The starting design was a nanobody modelled against a DUF1797 family protein from Streptococcaceae, lying across a helix and a neighbouring strand. All structures and binding effects described here were computed, not measured.

Target: MKSHLLAIMNRLNRLVEGGDPKETYNFEREGEVMLTVSYSPEDEAFALRYPKQKDASLFDDIDLVAIEIYDMIY

Starting nanobody: QVQLQESGGGLVQAGGSLRLSCKASGISISYYDLTWYRQAPGKERELVALIDPDGVIITVDSVKGRFTISRDNVQNTVYLEMNNLKPEDTAVYYCNATDVETGVTYWGQGTQVTVSS

Predicted complex (target, then binder):
């Protein structure tokens, strides 16, 4: 069984385990950045930056982040 | 037997370009997450770029806009086009194929990229 959410969770776990708040994953589709994701160990939260949005949105629930990435990208 | 073979590395001046290739045999790359990692001396191996079976790409900020991952499913080859190279890009670059559902993972041997100032 193929699961986009499983793939997304693996990528999010890599960010968490890396522990570097400056490490940013740029999710791209067809040459466009659709979403930018980083993790802050200090805040224990993910920061999501959307196109045309200056400020990041903070999420402390990895399941909600995975769902948002799924909705935005897949 | 599954093999991933990187090529295209070398010595290049800062501001230059290189194109890395990773030829796969024994698997069809179309079913795998394909990732380029790099490891500089004394540092942890880090993800550079990933392309998944649906064509979704992830890049890290340090290479955004400079590196492009792509694949050719017919040639069974994944590429990393590296432009505007900087000395901090100096590393061994590794090709990785991962089946996310099973956890089965294959690594190439690595190819050295050296960027001189």
């Amino acid at each position: 069984m193929k699961s986009h959410l499983l793939a997304i969770m693996n990528r999010l776990n890599r960010l968490v385990e890396g522990g570097d708040p400056k490490e940013t994953y740029n999710f791209e589709r067809e040459g466009e950045v659709m979403l930018t994701v980083s993790y802050s160990p200090e805040d224990e939260a993910f920061a999501l930056r959307y196109p045309k949005q200056k400020d990041a949105s903070l999420f402390d629930d990895i399941d909600l982040v995975a769902i948002e990435i799924y909705d935005m990208i897949y | 037997q599954v093999q991933l073979q990187e090529s295209g590395g070398g010595l290049v001046q800062a501001g230059g370009s290189l194109r890395l290739s990773c030829k796969a045999s024994g698997i069809s790359i179309s079913y795998y997450d394909l990732t380029w990692y790099r490891q500089a001396p004394g540092k942890e191996r880090e993800l550079v770029a990933l392309i998944d079976p649906d064509g979704v790409i992830i890049t890290v900020d340090s290479v955004k806009g400079r590196f492009t991952i792509s694949r050719d499913n017919v040639q069974n080859t994944v590429y990393l086009e590296m432009n505007n190279l900087k000395p901090e890009d100096t590393a061994v670059y590794y090709c990785n194929a991962t089946d996310v559902e099973t956890g089965v993972t294959y690594w190439g041997q690595g190819t050295q990229v050296t960027v001189s100032s």

Residues were numbered sequentially along each chain, not by an antibody scheme. Binder residues I57 and T59 in CDR2 paired backbone to backbone with the target strand at E28 and N26. On the helix, target R11 formed salt bridges with binder D33 and D52, while target R14 met framework residues Y37 and L47. CDR3 rested near the target's N-terminus.

The first mutant, Y31R/D52Q, was predicted to bind far worse than the start. Position 31 in CDR1 had made no steady contact, whereas D52 in CDR2 had bridged to target R11 and hydrogen-bonded to Y74. Glutamine cannot supply that negative charge, which may explain why the mutant could not be placed reliably.

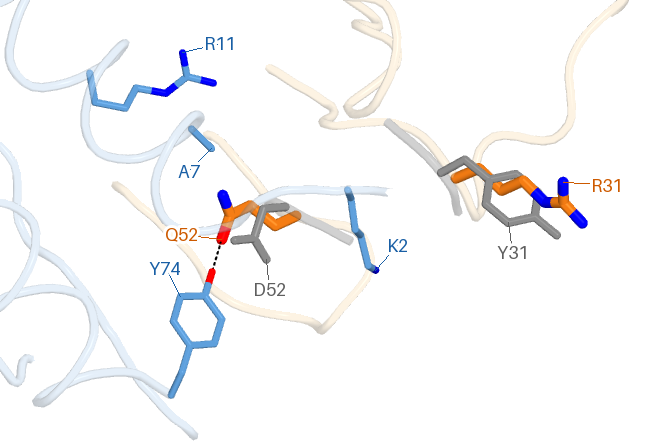
D52Q and Y31R near target K2, A7, R11 and Y74, with old side chains gray, new ones orange and target residues blue. These views use one predicted model apiece and draw its polar contacts as dashes; the text follows the consensus of the predictions, so the two can differ.

The L50A/D52Y form was expected to grip less tightly. In CDR2, L50 had only grazed target R11 and R14, so the likelier cost was replacing the salt-bridging aspartate with a bulky, neutral ring. The binding geometry was again uncertain.

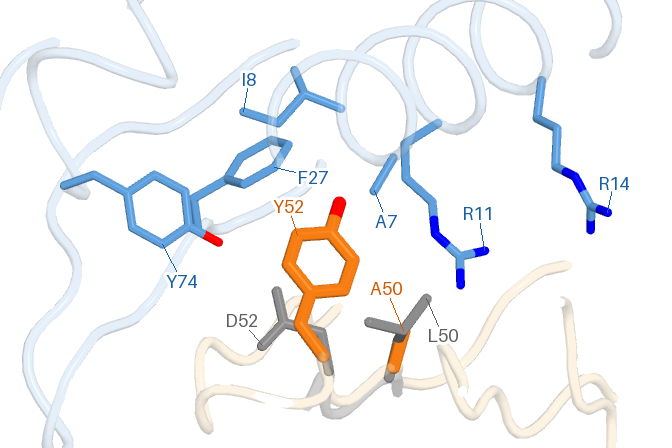
D52Y and L50A near target R11, R14 and Y74.

With Y31H/I57D/I58N, computed binding came out much weaker, and no dependable complex emerged. Binder I57 had packed on target E28, and I58 on R11, Y25 and F27. Aspartate beside a glutamate and a polar amide against aromatic rings were both plausible liabilities.

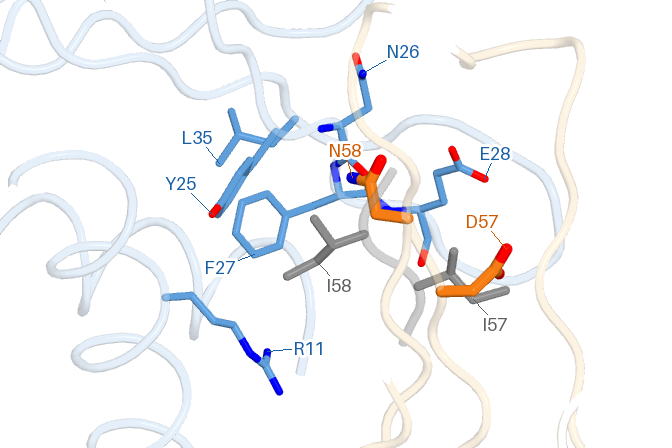
I58N and I57D, laid onto the earlier design's pose, near target R11, Y25, F27 and E28.

In the model, Y32L/E101L probably raised affinity. Position 32 in CDR1 had no steady contact before or after. In CDR3, L101 kept the glutamate's packing on target M1 and K2 but lost its hydrogen bond to the S3 backbone. Leucine may suit the nonpolar parts of those side chains, though its effect was not isolated. This mutant became the parent sequence.

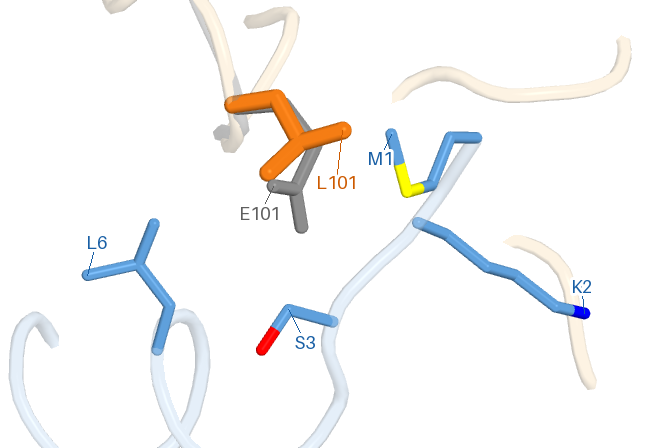
E101L beside target M1, K2, S3 and L6.

V56L/I57L/I58Q was predicted to impair binding severely, leaving no credible placement. In the parent sequence, V56 packed on target R29, I73 and Y74. The mutations removed a run of β-branched CDR2 residues, which favor an extended backbone, and again put an amide against target Y25 and F27.

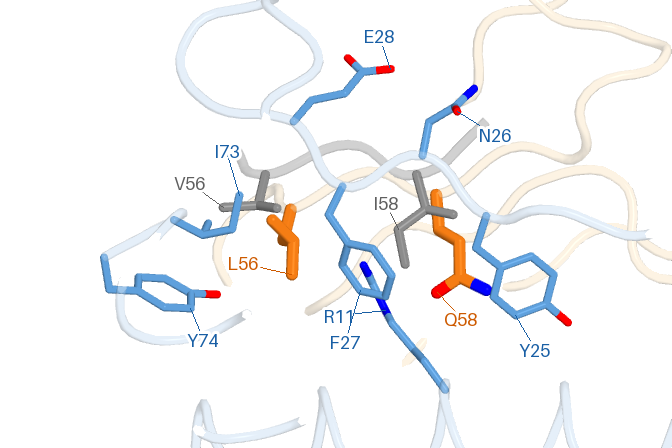
I58Q and V56L near target Y25, F27, I73 and Y74.

The D33P/V56S/V100F mutant was computed to bind far worse, and its position was unresolved. Proline removed the CDR1 charge that had paired with target R11, serine made the contact with I73 and Y74 polar, and phenylalanine enlarged the CDR3 residue lying on L6 and A7. Any of these could have contributed.

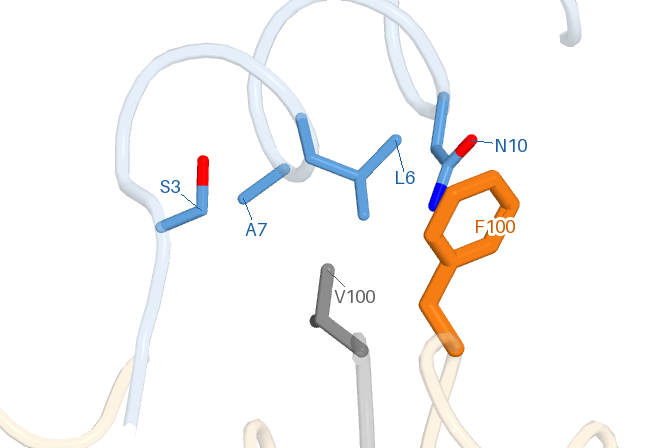
V100F, laid onto the earlier design's pose, near target L6, A7 and N10.

The D33E/I58V/T98L form was predicted to grip more tightly. E33 preserved the salt bridge to target R11. The smaller V58 still packed on Y25 and F27 but no longer on R11, against which binder L50 now packed. In CDR3, L98 brushed target N10, where threonine had made no steady contact. The gain may have reflected a better fit around the arginine, and all three mutations entered the parent sequence.

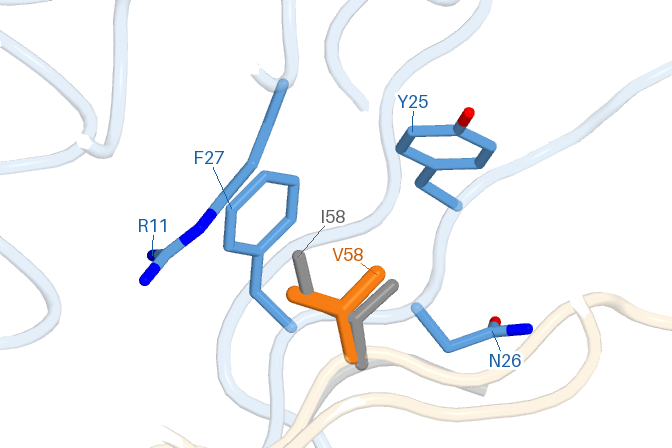
I58V beside target R11, Y25 and F27.

With G55L/T102L, modelled binding came out stronger than for the parent sequence. Position 55 in CDR2 only skimmed target E28 as either residue, and position 102 in CDR3 formed no lasting contact. The contacts did not explain the gain, but both leucines were carried forward.

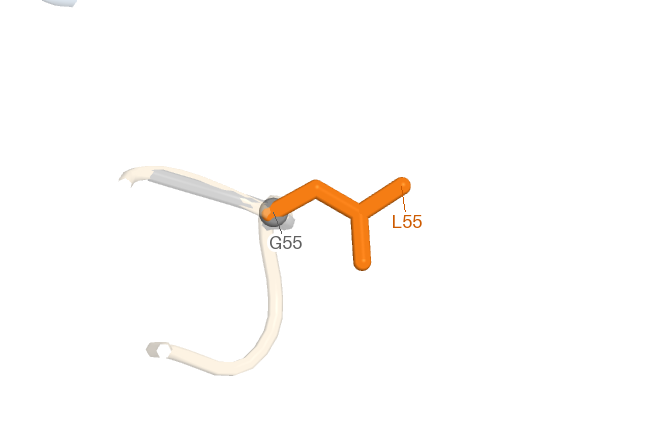
G55L, with no target residue close enough to be drawn.

According to the model, D52E/D54Y/L55M probably lowered affinity sharply, and no trustworthy arrangement was found. Within CDR2, tyrosine displaced D54, which in the parent sequence bridged to target K2 and hydrogen-bonded to H4. E52 kept its charge, but its extra length may have fitted poorly between target R11 and Y74. Methionine altered only a marginal contact.

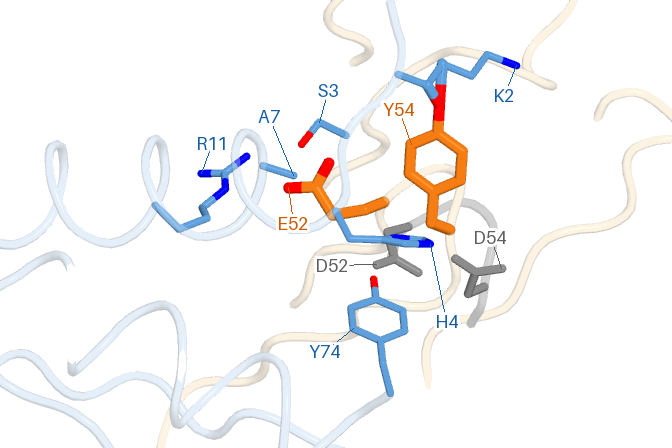
D54Y and D52E near target K2, H4, R11 and Y74.

D54H/I57H/L101H was expected to impair binding greatly. Histidines replaced the acid facing target K2 and the aliphatic residues on E28 and M1. The mutant could not be positioned with confidence, perhaps because charge pairing and nonpolar packing were disturbed together.

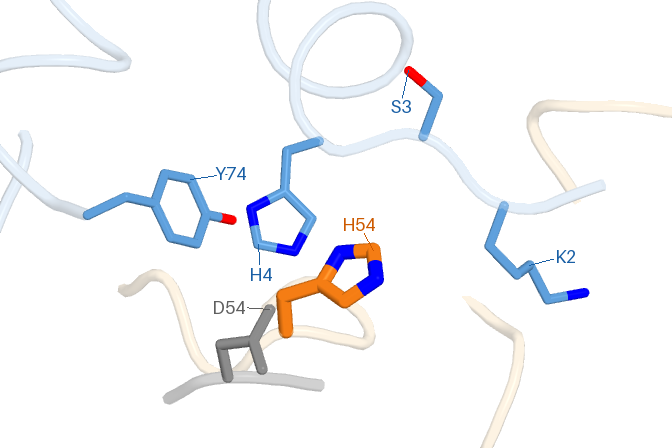
D54H near target K2, H4 and Y74.

The L55F/L98E/V100F mutant was predicted to bind worse. F55 remained at the fringe of target E28, but E98 gained a salt bridge to R14, F100 reached N10 as well as L6 and A7, and binder L101 added packing on K2 and S3. These added contacts did not account for the decline, although the cost of partly burying a charge or fitting a ring might have outweighed them.

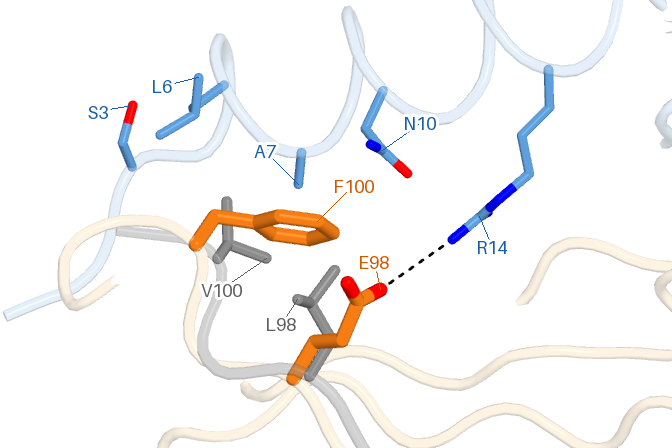
V100F and L98E near target L6, A7, N10 and R14.

The V56A/D99T/L101F form was computed to grip far less tightly. A56 still touched target Y74 but lost I73. In CDR3, position 99 stayed without steady contact and F101 remained on target M1. In the framework, L47 gained packing on target Y25 while D61 lost its hydrogen bond to N26. Alanine may have underfilled a site that valine fitted closely.

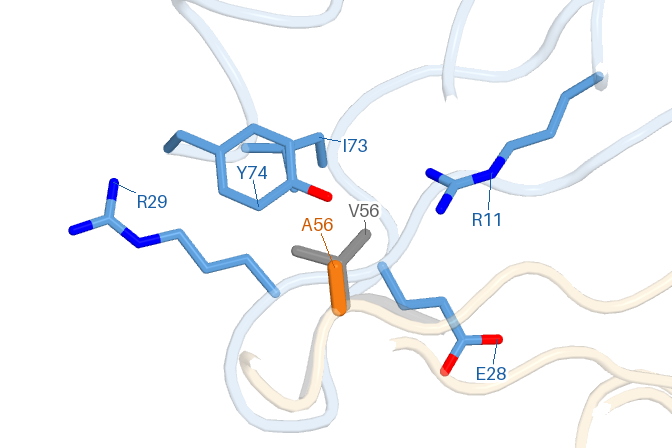
V56A near target R29, I73 and Y74.

With D54E/I57N/T59L, predicted binding came out weaker. E54 kept the salt bridge to target K2 and packed on H4 and Y74, but lost the hydrogen bond to H4. The strand pairing survived, yet N57 no longer packed on target E28, and L59 exchanged a hydrogen bond to E28 for packing. Backbone pairing alone was apparently insufficient to preserve modelled affinity.

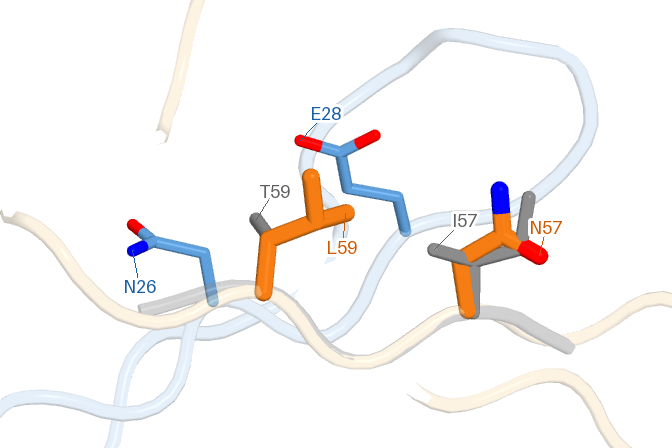
T59L and I57N beside target N26 and E28.

In the model, D54Q/V100H/L101W probably reduced affinity substantially. Q54 packed on target H4 and Y74 but lost the bonds to K2 and H4, and binder D52 ceased packing on Y74. H100 gave up target L6 and hydrogen-bonded to N10, while W101 stayed on M1. Neutralizing position 54 was a plausible cause, though the larger CDR3 residues could have shared responsibility.

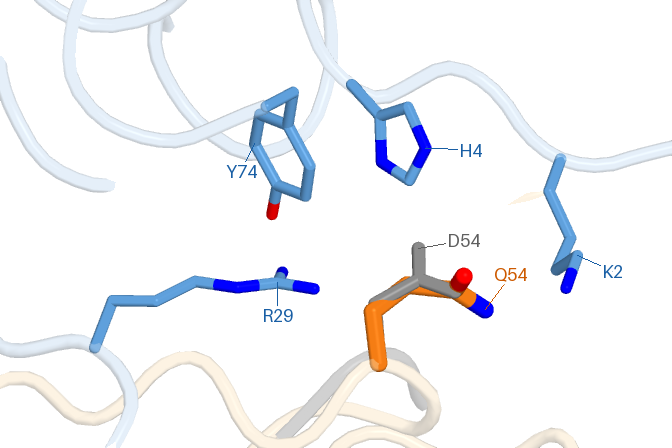
D54Q near target K2, H4 and Y74.

D54E/T59I/L101I probably made little difference to computed binding, and the parent sequence was retained. E54 held both the salt bridge to target K2 and the hydrogen bond to H4. I59 kept the backbone pairing with N26 but lost the bond to E28, which binder K64 now engaged through a salt bridge. I101 extended its packing from M1 to K2 and S3. Against this, binder E46 approached the like-charged target E23, and D52 lost packing on Y74, so gains and losses may have cancelled.

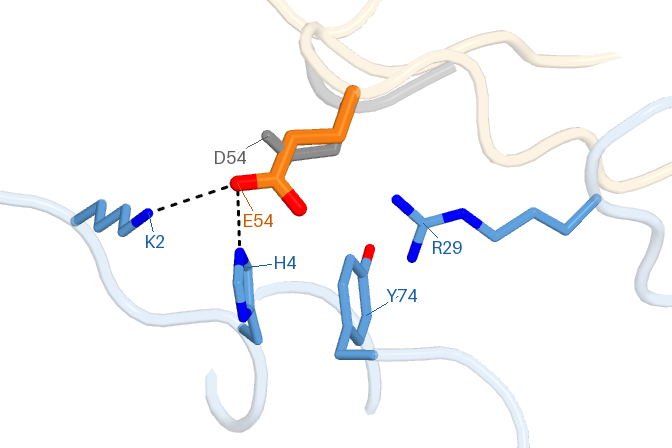
D54E near target K2, H4 and Y74.

The D52Y/T59Q mutant was predicted to bind far worse, with no reliable docking geometry. Tyrosine again removed an acid paired with target R11, while glutamine replaced the β-branched threonine bonded to N26 and E28. The result was consistent with a need for aspartate at 52, although that position was never mutated alone.

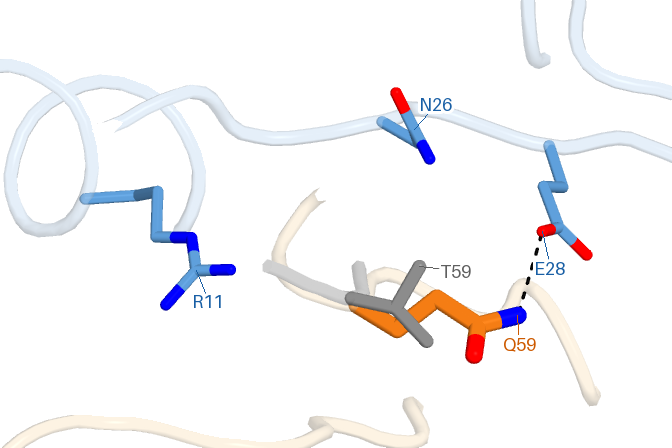
T59Q near target N26 and E28.

The best design overall therefore carried Y32L/D33E/G55L/I58V/T98L/E101L/T102L. It was predicted to bind far better than the start, with moderate confidence in its modelled interface.

Final nanobody: QVQLQESGGGLVQAGGSLRLSCKASGISISYLELTWYRQAPGKERELVALIDPDLVIVTVDSVKGRFTISRDNVQNTVYLEMNNLKPEDTAVYYCNALDVLLGVTYWGQGTQVTVSS

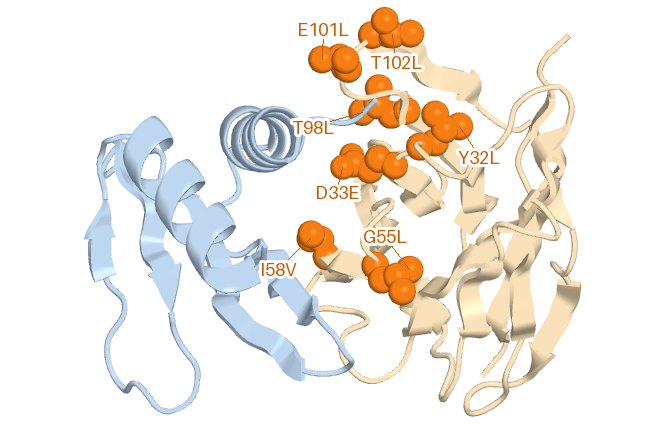
The final complex, with the target pale blue, the binder pale orange and side chains that differ from the start as orange spheres.

Because every mutant combined mutations, preferences at single positions remained inferences. The predictions favored acids facing the target's basic residues: aspartate or glutamate at binder position 33 and aspartate at 52 for R11, and aspartate at 54 for K2, where glutamate could be tolerated. Along the target strand, they favored backbone pairing through I57 and a β-branched residue at 59, with valine at 58 against Y25 and F27 and valine at 56 against I73 and Y74. Near the N-terminus, they favored aliphatic side chains, namely valine at 100 on target L6 and A7 and leucine or isoleucine at 101 on M1. Framework contacts with target R14 and T24 to N26 completed the interface but were not tested by mutation. The changes to avoid, on these predictions, were removing those acids, replacing D52 or V56, making 57 or 58 polar, and placing rings at 100 or 101.